Interviewer: The target is a VanZ-like domain-containing protein from Pseudomonas.

Target sequence: MDPSTLQSLKLGIISATGLSRDALHIYVGLGLLIATSCITRKSLGSLSSWLVVLAGASLIELFDLMDDKASLGYWRWGASLHDIVNTLFWPTVLVVAYRFRLIKF

Starting minibinder sequence: NELEAAKSKLYSSITKHIITIITIIIINNDDDDEDDDEEEEVILFVTTFSNIFELVPAFINYFDVLEANQ

Predicted structure:
């Protein structure tokens, strides 16, 4: 998927849902965790599912940086870090909570 | 040429990262409930982070070379 296509898709989703960019990344992170856990039939606290979220988030933001460079002429590293934190925050909370037996599923 | 070499290295790094994602899904898609896969999880963890550390420099180098050729 080229960077222009990815940004067009993200803008279309934002317009259709009314979600902020930050909210979209949070939903993507949780969506990836849930989808991976469903496909592999593992709990939401699975480290393997979390690794898929990490790897997917890194790829998504890499393509975002490509699009930023192409569109703006410079890298928005701070924005990409912010987006990665949004994508990984709640999957990480769920994995940690599950591993320390704070929650059960 | 330098651009083709940088492009090839970047795409190779992306391919390894994608293969690692697919491998994690395939390995965990087996209906095996045994807990003796701890070494495999460590390998997957190390591989994923190694791929990220390879991917970032390859990405930066490709766009540096691309700008130099404009």

Designer: All structures and binding outcomes here are computed predictions, not measurements.

Interviewer: Does H17F/N28D, in the binder's first helix, give stronger predicted binding than our reference, the starting design?

Designer: The starting design has no reliable placement on the target, so its contacts are unknown. No, predicted binding weakens. The mutant has no clear placement either, leaving the loss unexplained.

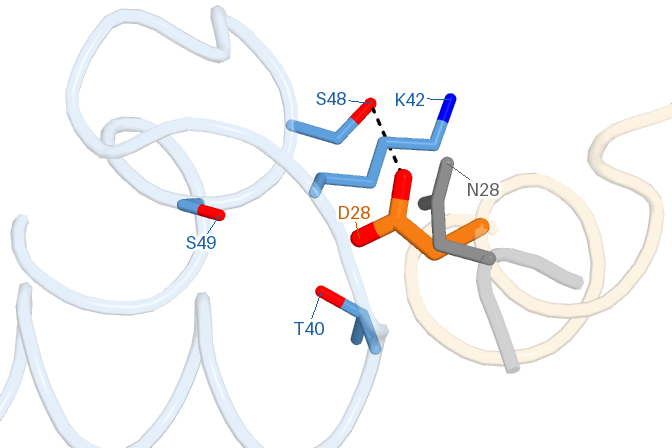
N28D near target Thr40, Lys42, Ser48 and Ser49, with the old side chain gray, the new one orange and target residues blue. In every panel, a dashed line is a polar contact in that particular model; the description keeps to bonds found in a majority of the models.

Interviewer: Is E41K/I52M, in the second helix, expected to increase affinity?

Designer: No, a decrease is expected. One mutation reverses a charge and the other makes a hydrophobic side chain more flexible, but no dependable contacts show which matters.

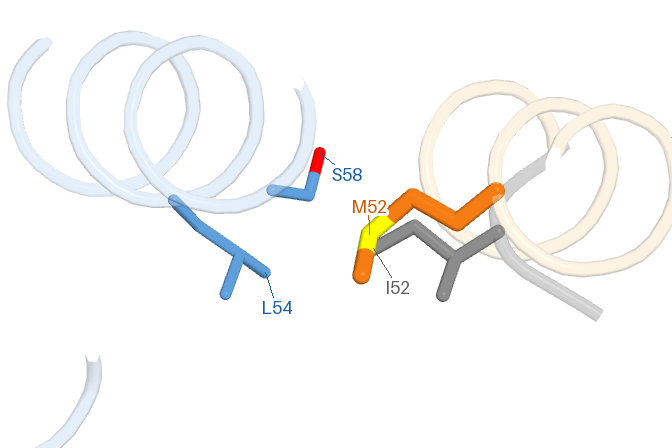
I52M with target Leu54 and Ser58.

Interviewer: With a mutation in each helix, is N28A/F63M a tighter or looser binder?

Designer: Neither; predicted affinity roughly matches the reference. Removing an amide and an aromatic ring leaves the placement unresolved.

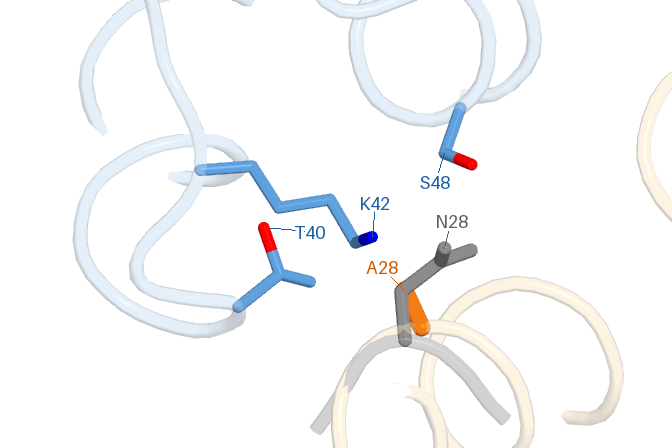
N28A with target Thr40, Lys42 and Ser48.

Interviewer: Does I52L/I60L, in the second helix, retain, exceed or fall short of the reference's binding?

Designer: It is predicted to retain it. The contacts remain uncertain, but leucine preserves isoleucine's size and hydrophobicity, which may explain the tolerance.

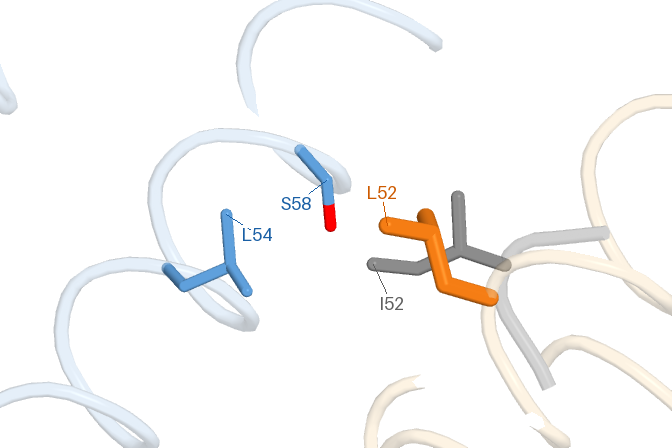
I52L with target Leu54 and Ser58.

Interviewer: Does I14T/F49D/I52T, spanning both helices, bring stronger binding?

Designer: No, modelled binding weakens. Three hydrophobic side chains become polar or charged, possibly removing useful packing surface, though no trustworthy placement supports that.

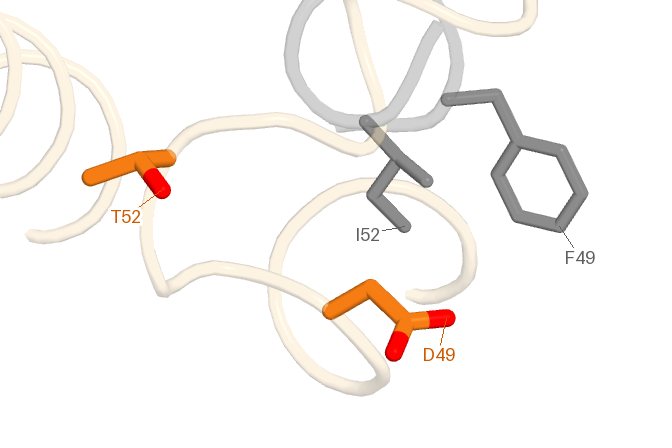
I52T and F49D, with the old binder laid onto the new pose and no target residue close enough to draw.

Interviewer: Is I52F/F63M expected to raise affinity?

Designer: No, it is expected to fall, with the contacts still unknown. F63M was tolerated alongside N28A, so suspicion leans toward the bulky ring at binder position 52.

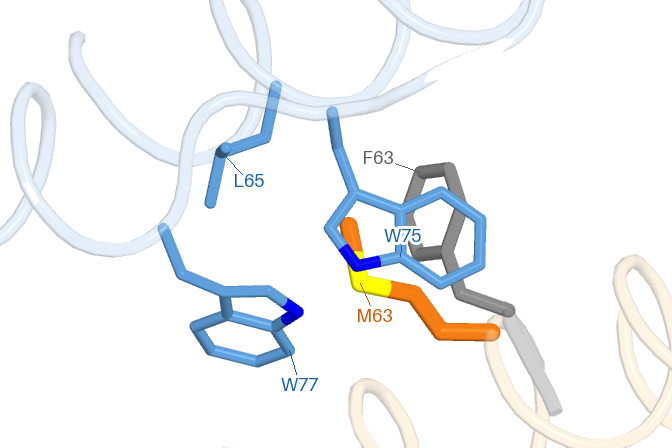
F63M near target Leu65, Trp75 and Trp77, with the old binder laid onto the new pose.

Interviewer: Is the second-helix mutant L44M/T48I/E67L tighter or looser than the reference?

Designer: Looser, in the prediction. It finds no definite site, so extra hydrophobicity alone seems insufficient.

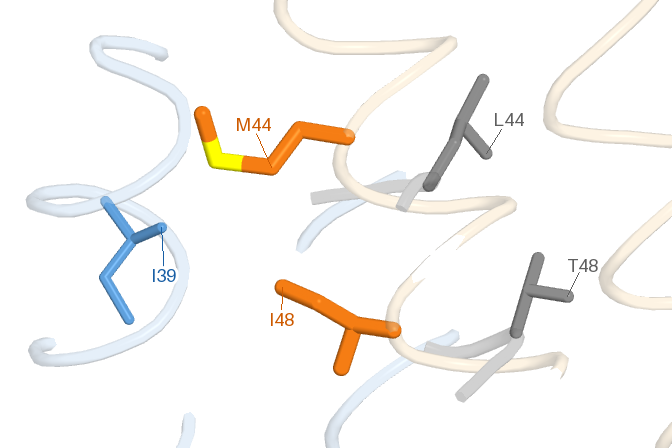
T48I and L44M near target Ile39, with the old binder laid onto the new pose.

Interviewer: Does I52T/L55Q, in the same helix, retain, exceed or fall short of the reference's binding?

Designer: Its computed binding falls short. Making two positions a helical turn apart polar may interrupt a hydrophobic stripe, but the contacts are too uncertain to say.

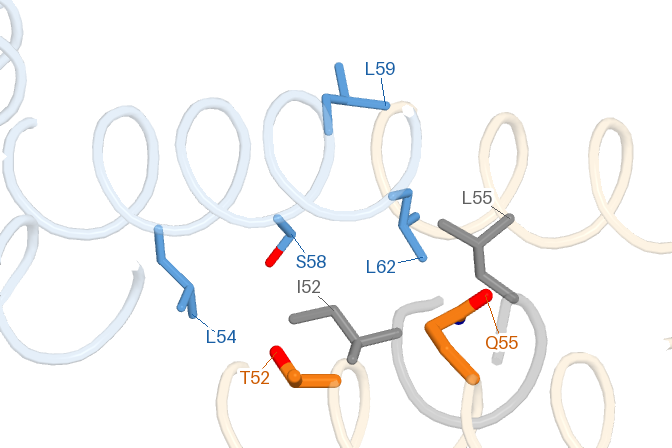
L55Q and I52T with target Leu54, Ser58, Leu59 and Leu62.

Interviewer: Does I14L/I24R, in the first helix, strengthen binding?

Designer: No, predicted binding weakens. Introducing a charge is the more drastic change, though without a settled placement I cannot blame either mutation.

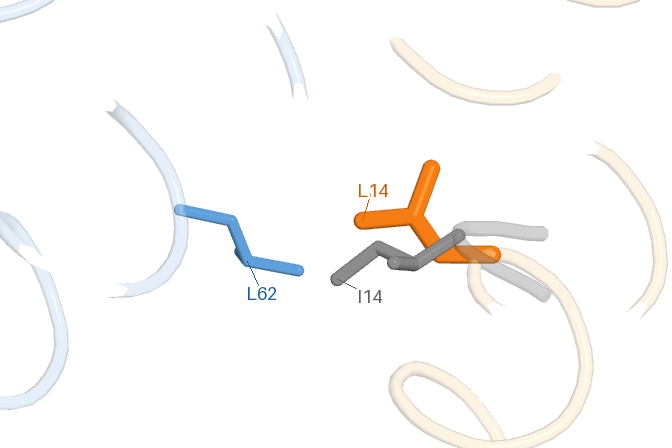
I14L near target Leu62, with the old binder laid onto the new pose.

Interviewer: Is N28A/D31Q, at the end of the first helix, expected to increase affinity over the starting design?

Designer: Yes, an increase is expected, and this becomes the reference. The binder now has a credible placement: its Ala28 rests against target Thr40, and its Gln31 hydrogen-bonds to target Lys42. A small methyl group may let the helix approach while glutamine reaches the lysine. N28A brought no gain alongside F63M, so D31Q or the pairing may matter.

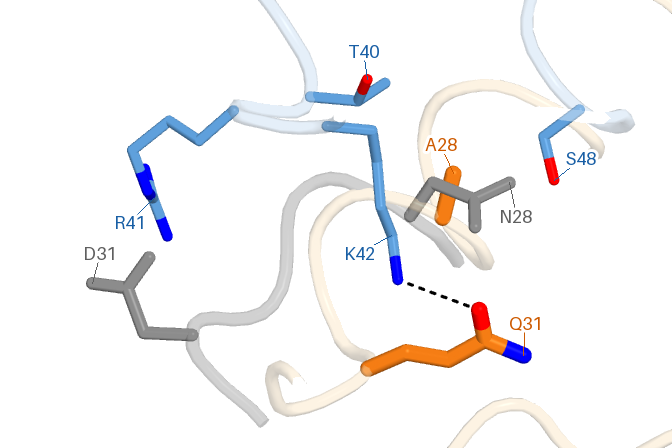
N28A and D31Q with target Thr40, Arg41, Lys42 and Ser48.

Interviewer: Binder Ile18 and Leu55 contact target Leu59 and Leu62 respectively, while Asp32 in the binder's loop has no steady partner. Is I18T/D32E/L55F tighter or looser?

Designer: It is predicted to be looser, and the placement becomes uncertain again. Threonine may offer those leucines too little hydrophobic surface, or phenylalanine may crowd them.

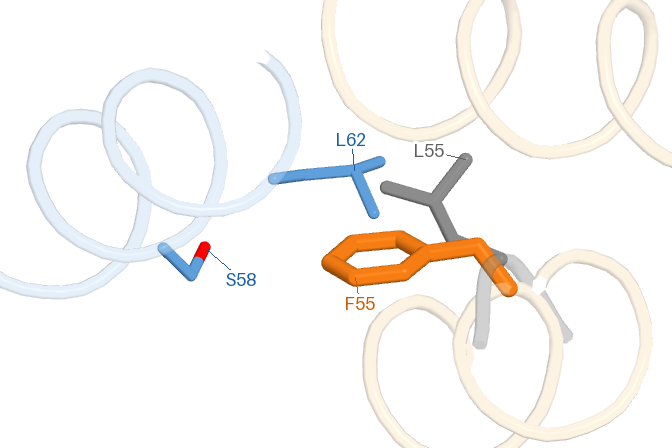
L55F with target Ser58 and Leu62.

Interviewer: Binder Ile14 meets target Leu62, and binder Phe59 sits among target Leu62, Leu65, Met66 and Trp75. Does I14T/F59P retain, exceed or fall short of the reference's binding?

Designer: It falls far short in the prediction, with no reliable placement. Proline lacks the backbone NH that a helix uses for hydrogen bonding, so it probably distorts this contact region. The binder's polar Thr14 may add to the loss.

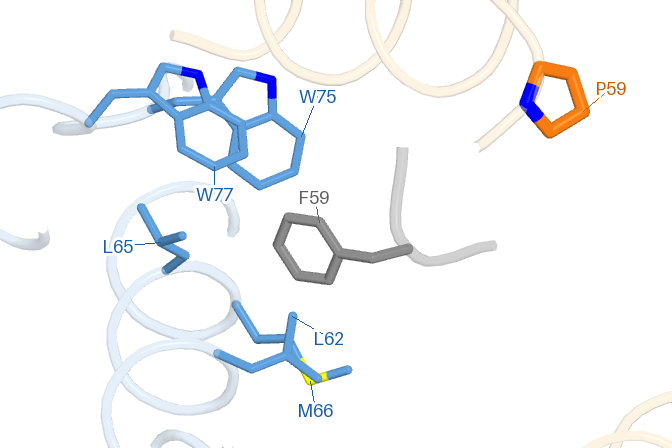
F59P laid onto the earlier design's pose, with target Leu62, Leu65, Met66, Trp75 and Trp77.

Interviewer: Binder Asn29 grazes target Ile39 and Thr40, and binder Phe49 lies against target Leu54. Does N29R/F49I bring stronger binding?

Designer: Yes, stronger binding is predicted, and both mutations join the reference. Binder Arg29 hydrogen-bonds to the backbone of target Ile39, despite the like charge of target Arg41 nearby. Binder Ile49 only brushes target Leu54, while binder Thr48 gains contact with target Ala55. Arginine's reach or a closer fit of the second helix could be responsible.

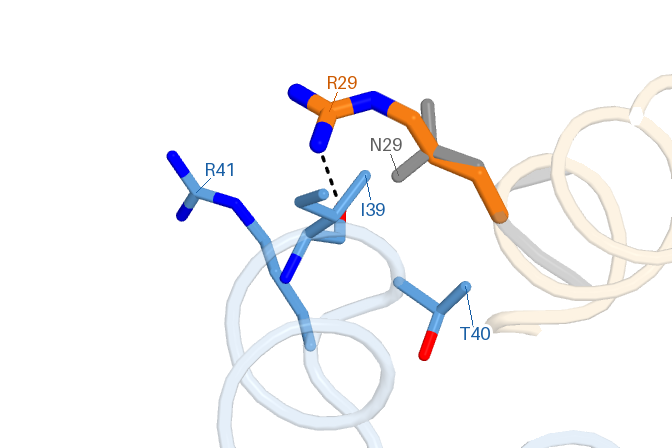
N29R with target Ile39, Thr40 and Arg41.

Interviewer: Binder Lys9, in the first helix, and Asp35, in the loop, have no lasting target contacts. Is K9R/D35E expected to increase affinity?

Designer: No, essentially no change is expected, and the reference stays. Both replacements keep their charge and remain unengaged, which probably explains it. Elsewhere, binder Gln31 regains a hydrogen bond to target Lys42, while binder Ile18 loses target Leu59.

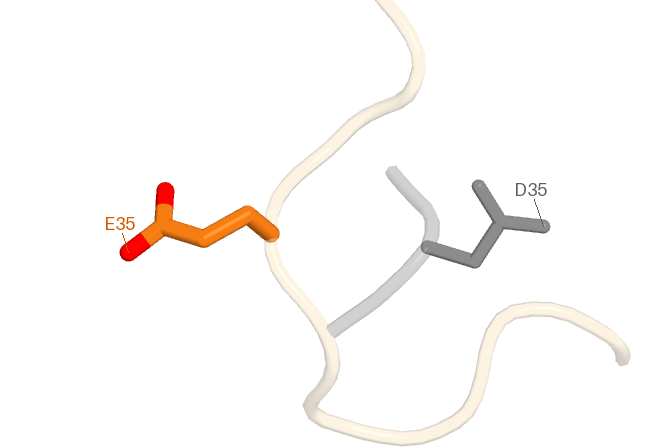
D35E, with the old binder laid onto the new pose and no target residue close enough to draw.

Interviewer: Binder Ile24 nestles against target Ser48, Leu51 and Val52, and binder Leu44 just reaches that Leu51. Is I24K/L44Q tighter or looser?

Designer: Far looser, as modelled, and the binder loses its defined placement. A charge and an amide are probably poor partners for this largely hydrophobic patch.

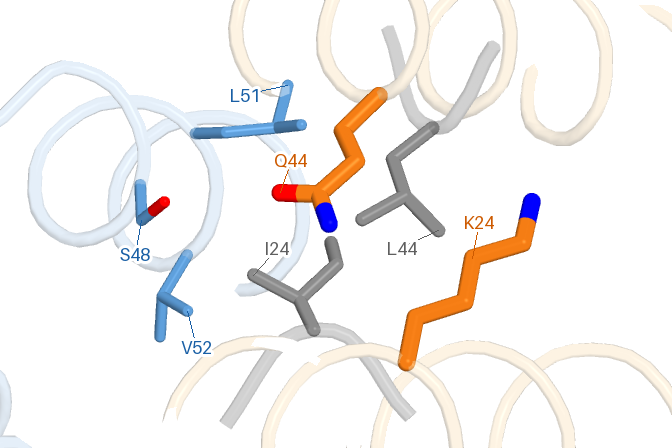
I24K and L44Q laid onto the earlier design's pose, with target Ser48, Leu51 and Val52.

Interviewer: In the binder's loop, Asp32 skims target Lys42 and Asp33 has no steady partner. Binder Phe59 contacts target Leu62, Leu65, Met66, Trp75 and Trp77. Does D32G/D33P/F59M retain, exceed or fall short of the reference's binding?

Designer: It is predicted to exceed it by a wide margin and becomes the reference. The backbone of binder Gly32 hydrogen-bonds to target Lys42, binder Pro33 lightly touches target Arg41 and Lys42, and binder Met59 keeps the ring's partners. Binder Leu10, Ile14 and Ile25 gain contacts with target Met66, Phe63 and Val52 respectively.

Glycine and proline may shape a more suitable turn, and flexible methionine may let the helices settle closer. No single mutation can take the credit.

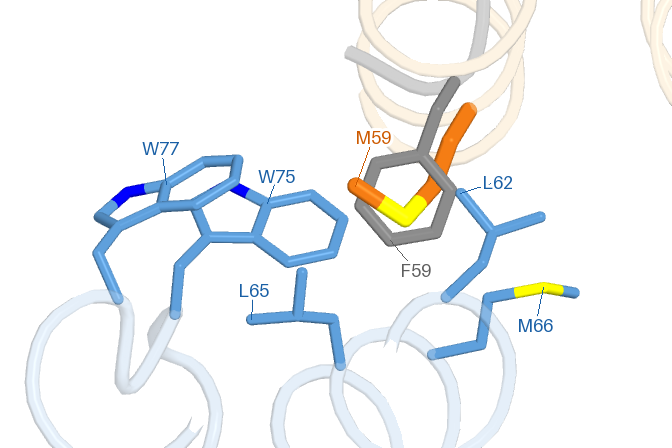
F59M with target Leu62, Leu65, Met66, Trp75 and Trp77.

Interviewer: Binder Ile24 still meets target Ser48, Leu51 and Val52, and binder Ile49 grazes target Leu54. Does I24K/I49T strengthen binding?

Designer: No, predicted binding weakens. Binder Lys24 contacts target Leu51 and Val52 and hydrogen-bonds to that leucine's backbone, while binder Thr49 has no steady partner. Binder Ile25, Glu41 and Phe45 lose their packing against target Val52, Ser48 and Trp50 respectively. The hydrogen bond may not repay the cost of partly burying a charge. Every mutant with a charge at position 24 fares worse, although each carries another mutation too.

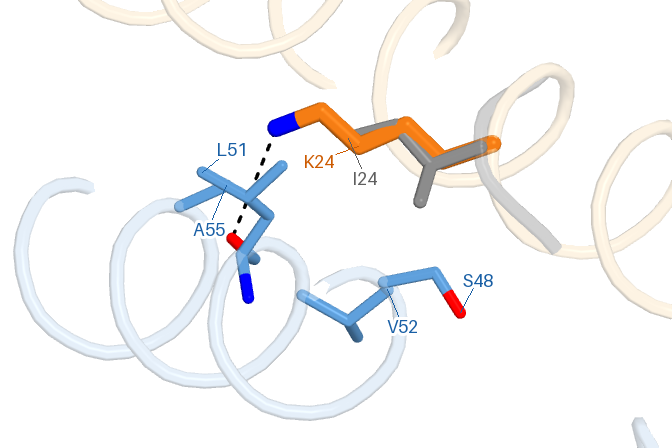
I24K with target Ser48, Leu51, Val52 and Ala55.

Interviewer: Binder Ile21 touches target Ala55, binder Glu38 has no stable contact, and binder Phe63 lies against target Met66, Lys69, Ala70 and Trp75. Is I21A/E38L/F63A expected to raise affinity?

Designer: No, about the same affinity is expected, so the reference stands. Binder Ala21 only brushes target Val52 and Ala55, binder Leu38 grazes target Leu47, and binder Ala63 keeps target Lys69 and Trp75. Binder Ile25 picks up target Thr40, and binder Thr48 trades target Leu51 for Leu54. Either the removed bulk contributes little or this repacking compensates.

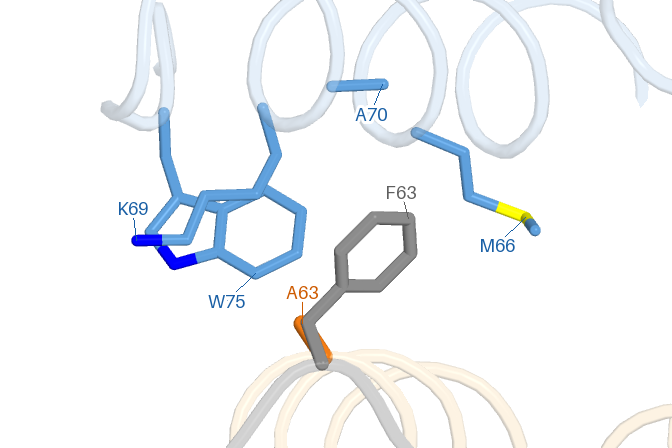
F63A with target Met66, Lys69, Ala70 and Trp75.

Interviewer: Binder Glu41 touches and hydrogen-bonds to target Ser48, and binder Phe63 has the partners I just listed. Is E41L/F63Y tighter or looser?

Designer: Neither; computed affinity is about level, and the reference is kept. Binder Leu41 rests against target Leu47 and Ser48, perhaps replacing the hydrogen bond with hydrophobic contact. Binder Tyr63 keeps target Met66, Lys69 and Trp75 but not Ala70, and binder Gln31 loses its bond to target Lys42.

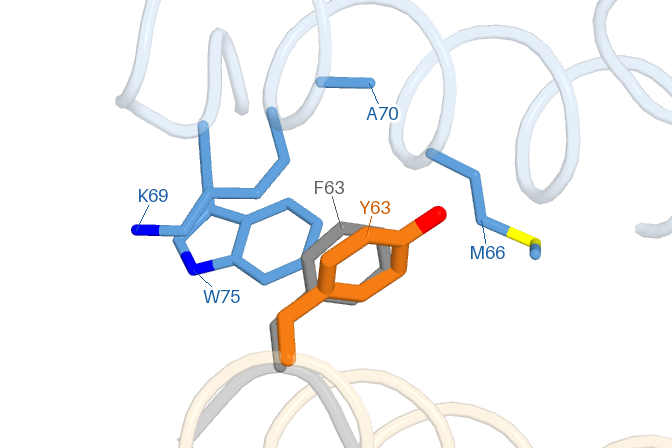
F63Y with target Met66, Lys69, Ala70 and Trp75.

Interviewer: Which design is best overall?

Designer: The one carrying N28A/N29R/D31Q/D32G/D33P/F49I/F59M. It is predicted to bind far better than the start, with a confidently modelled interface.

Its sequence: NELEAAKSKLYSSITKHIITIITIIIIARDQGPEDDDEEEEVILFVTTISNIFELVPAMINYFDVLEANQ

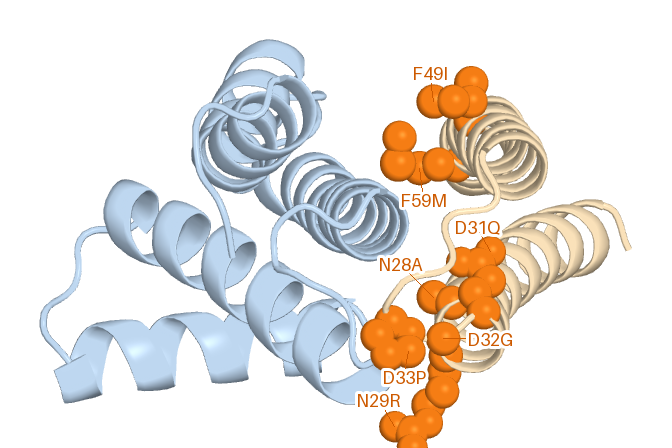
The final complex, with the target pale blue, the binder pale orange and side chains that differ from the start as orange spheres.

Interviewer: What does this target want from a binder?

Designer: The predictions favor two helices presenting a largely hydrophobic face. On the binder's first helix, Leu10, Ile14, Ile18, Ile24 and Ile25 cover the target from Ser48 to Met66, while binder His17 hydrogen-bonds to target Ser58 and the backbone of target Ala55. On the second, binder Phe45, Thr48, Ile52 and Leu55 follow the same target helix. Binder Met59 fills the patch of target Leu62, Leu65, Met66, Trp75 and Trp77, flanked by binder Val56 and Ile60.

Around target Ile39 to Lys42, they favor a close fit and polar partners. The binder supplies a small Ala28, a long hydrogen-bond donor in Arg29 and a Gly32-Pro33 turn, and it surrounds target Lys42 with hydrogen bonds and a salt bridge from its own Asp36. At the other end, binder Glu67 pairs with target Lys69.

Binder positions 21, 38, 41 and 63 appear tolerant. The predictions argue against a positive charge at 24, proline at 59, and polar replacements along the hydrophobic face, as at 14, 18 or 52. Because the mutations all come in combinations, these preferences for individual positions remain inferences.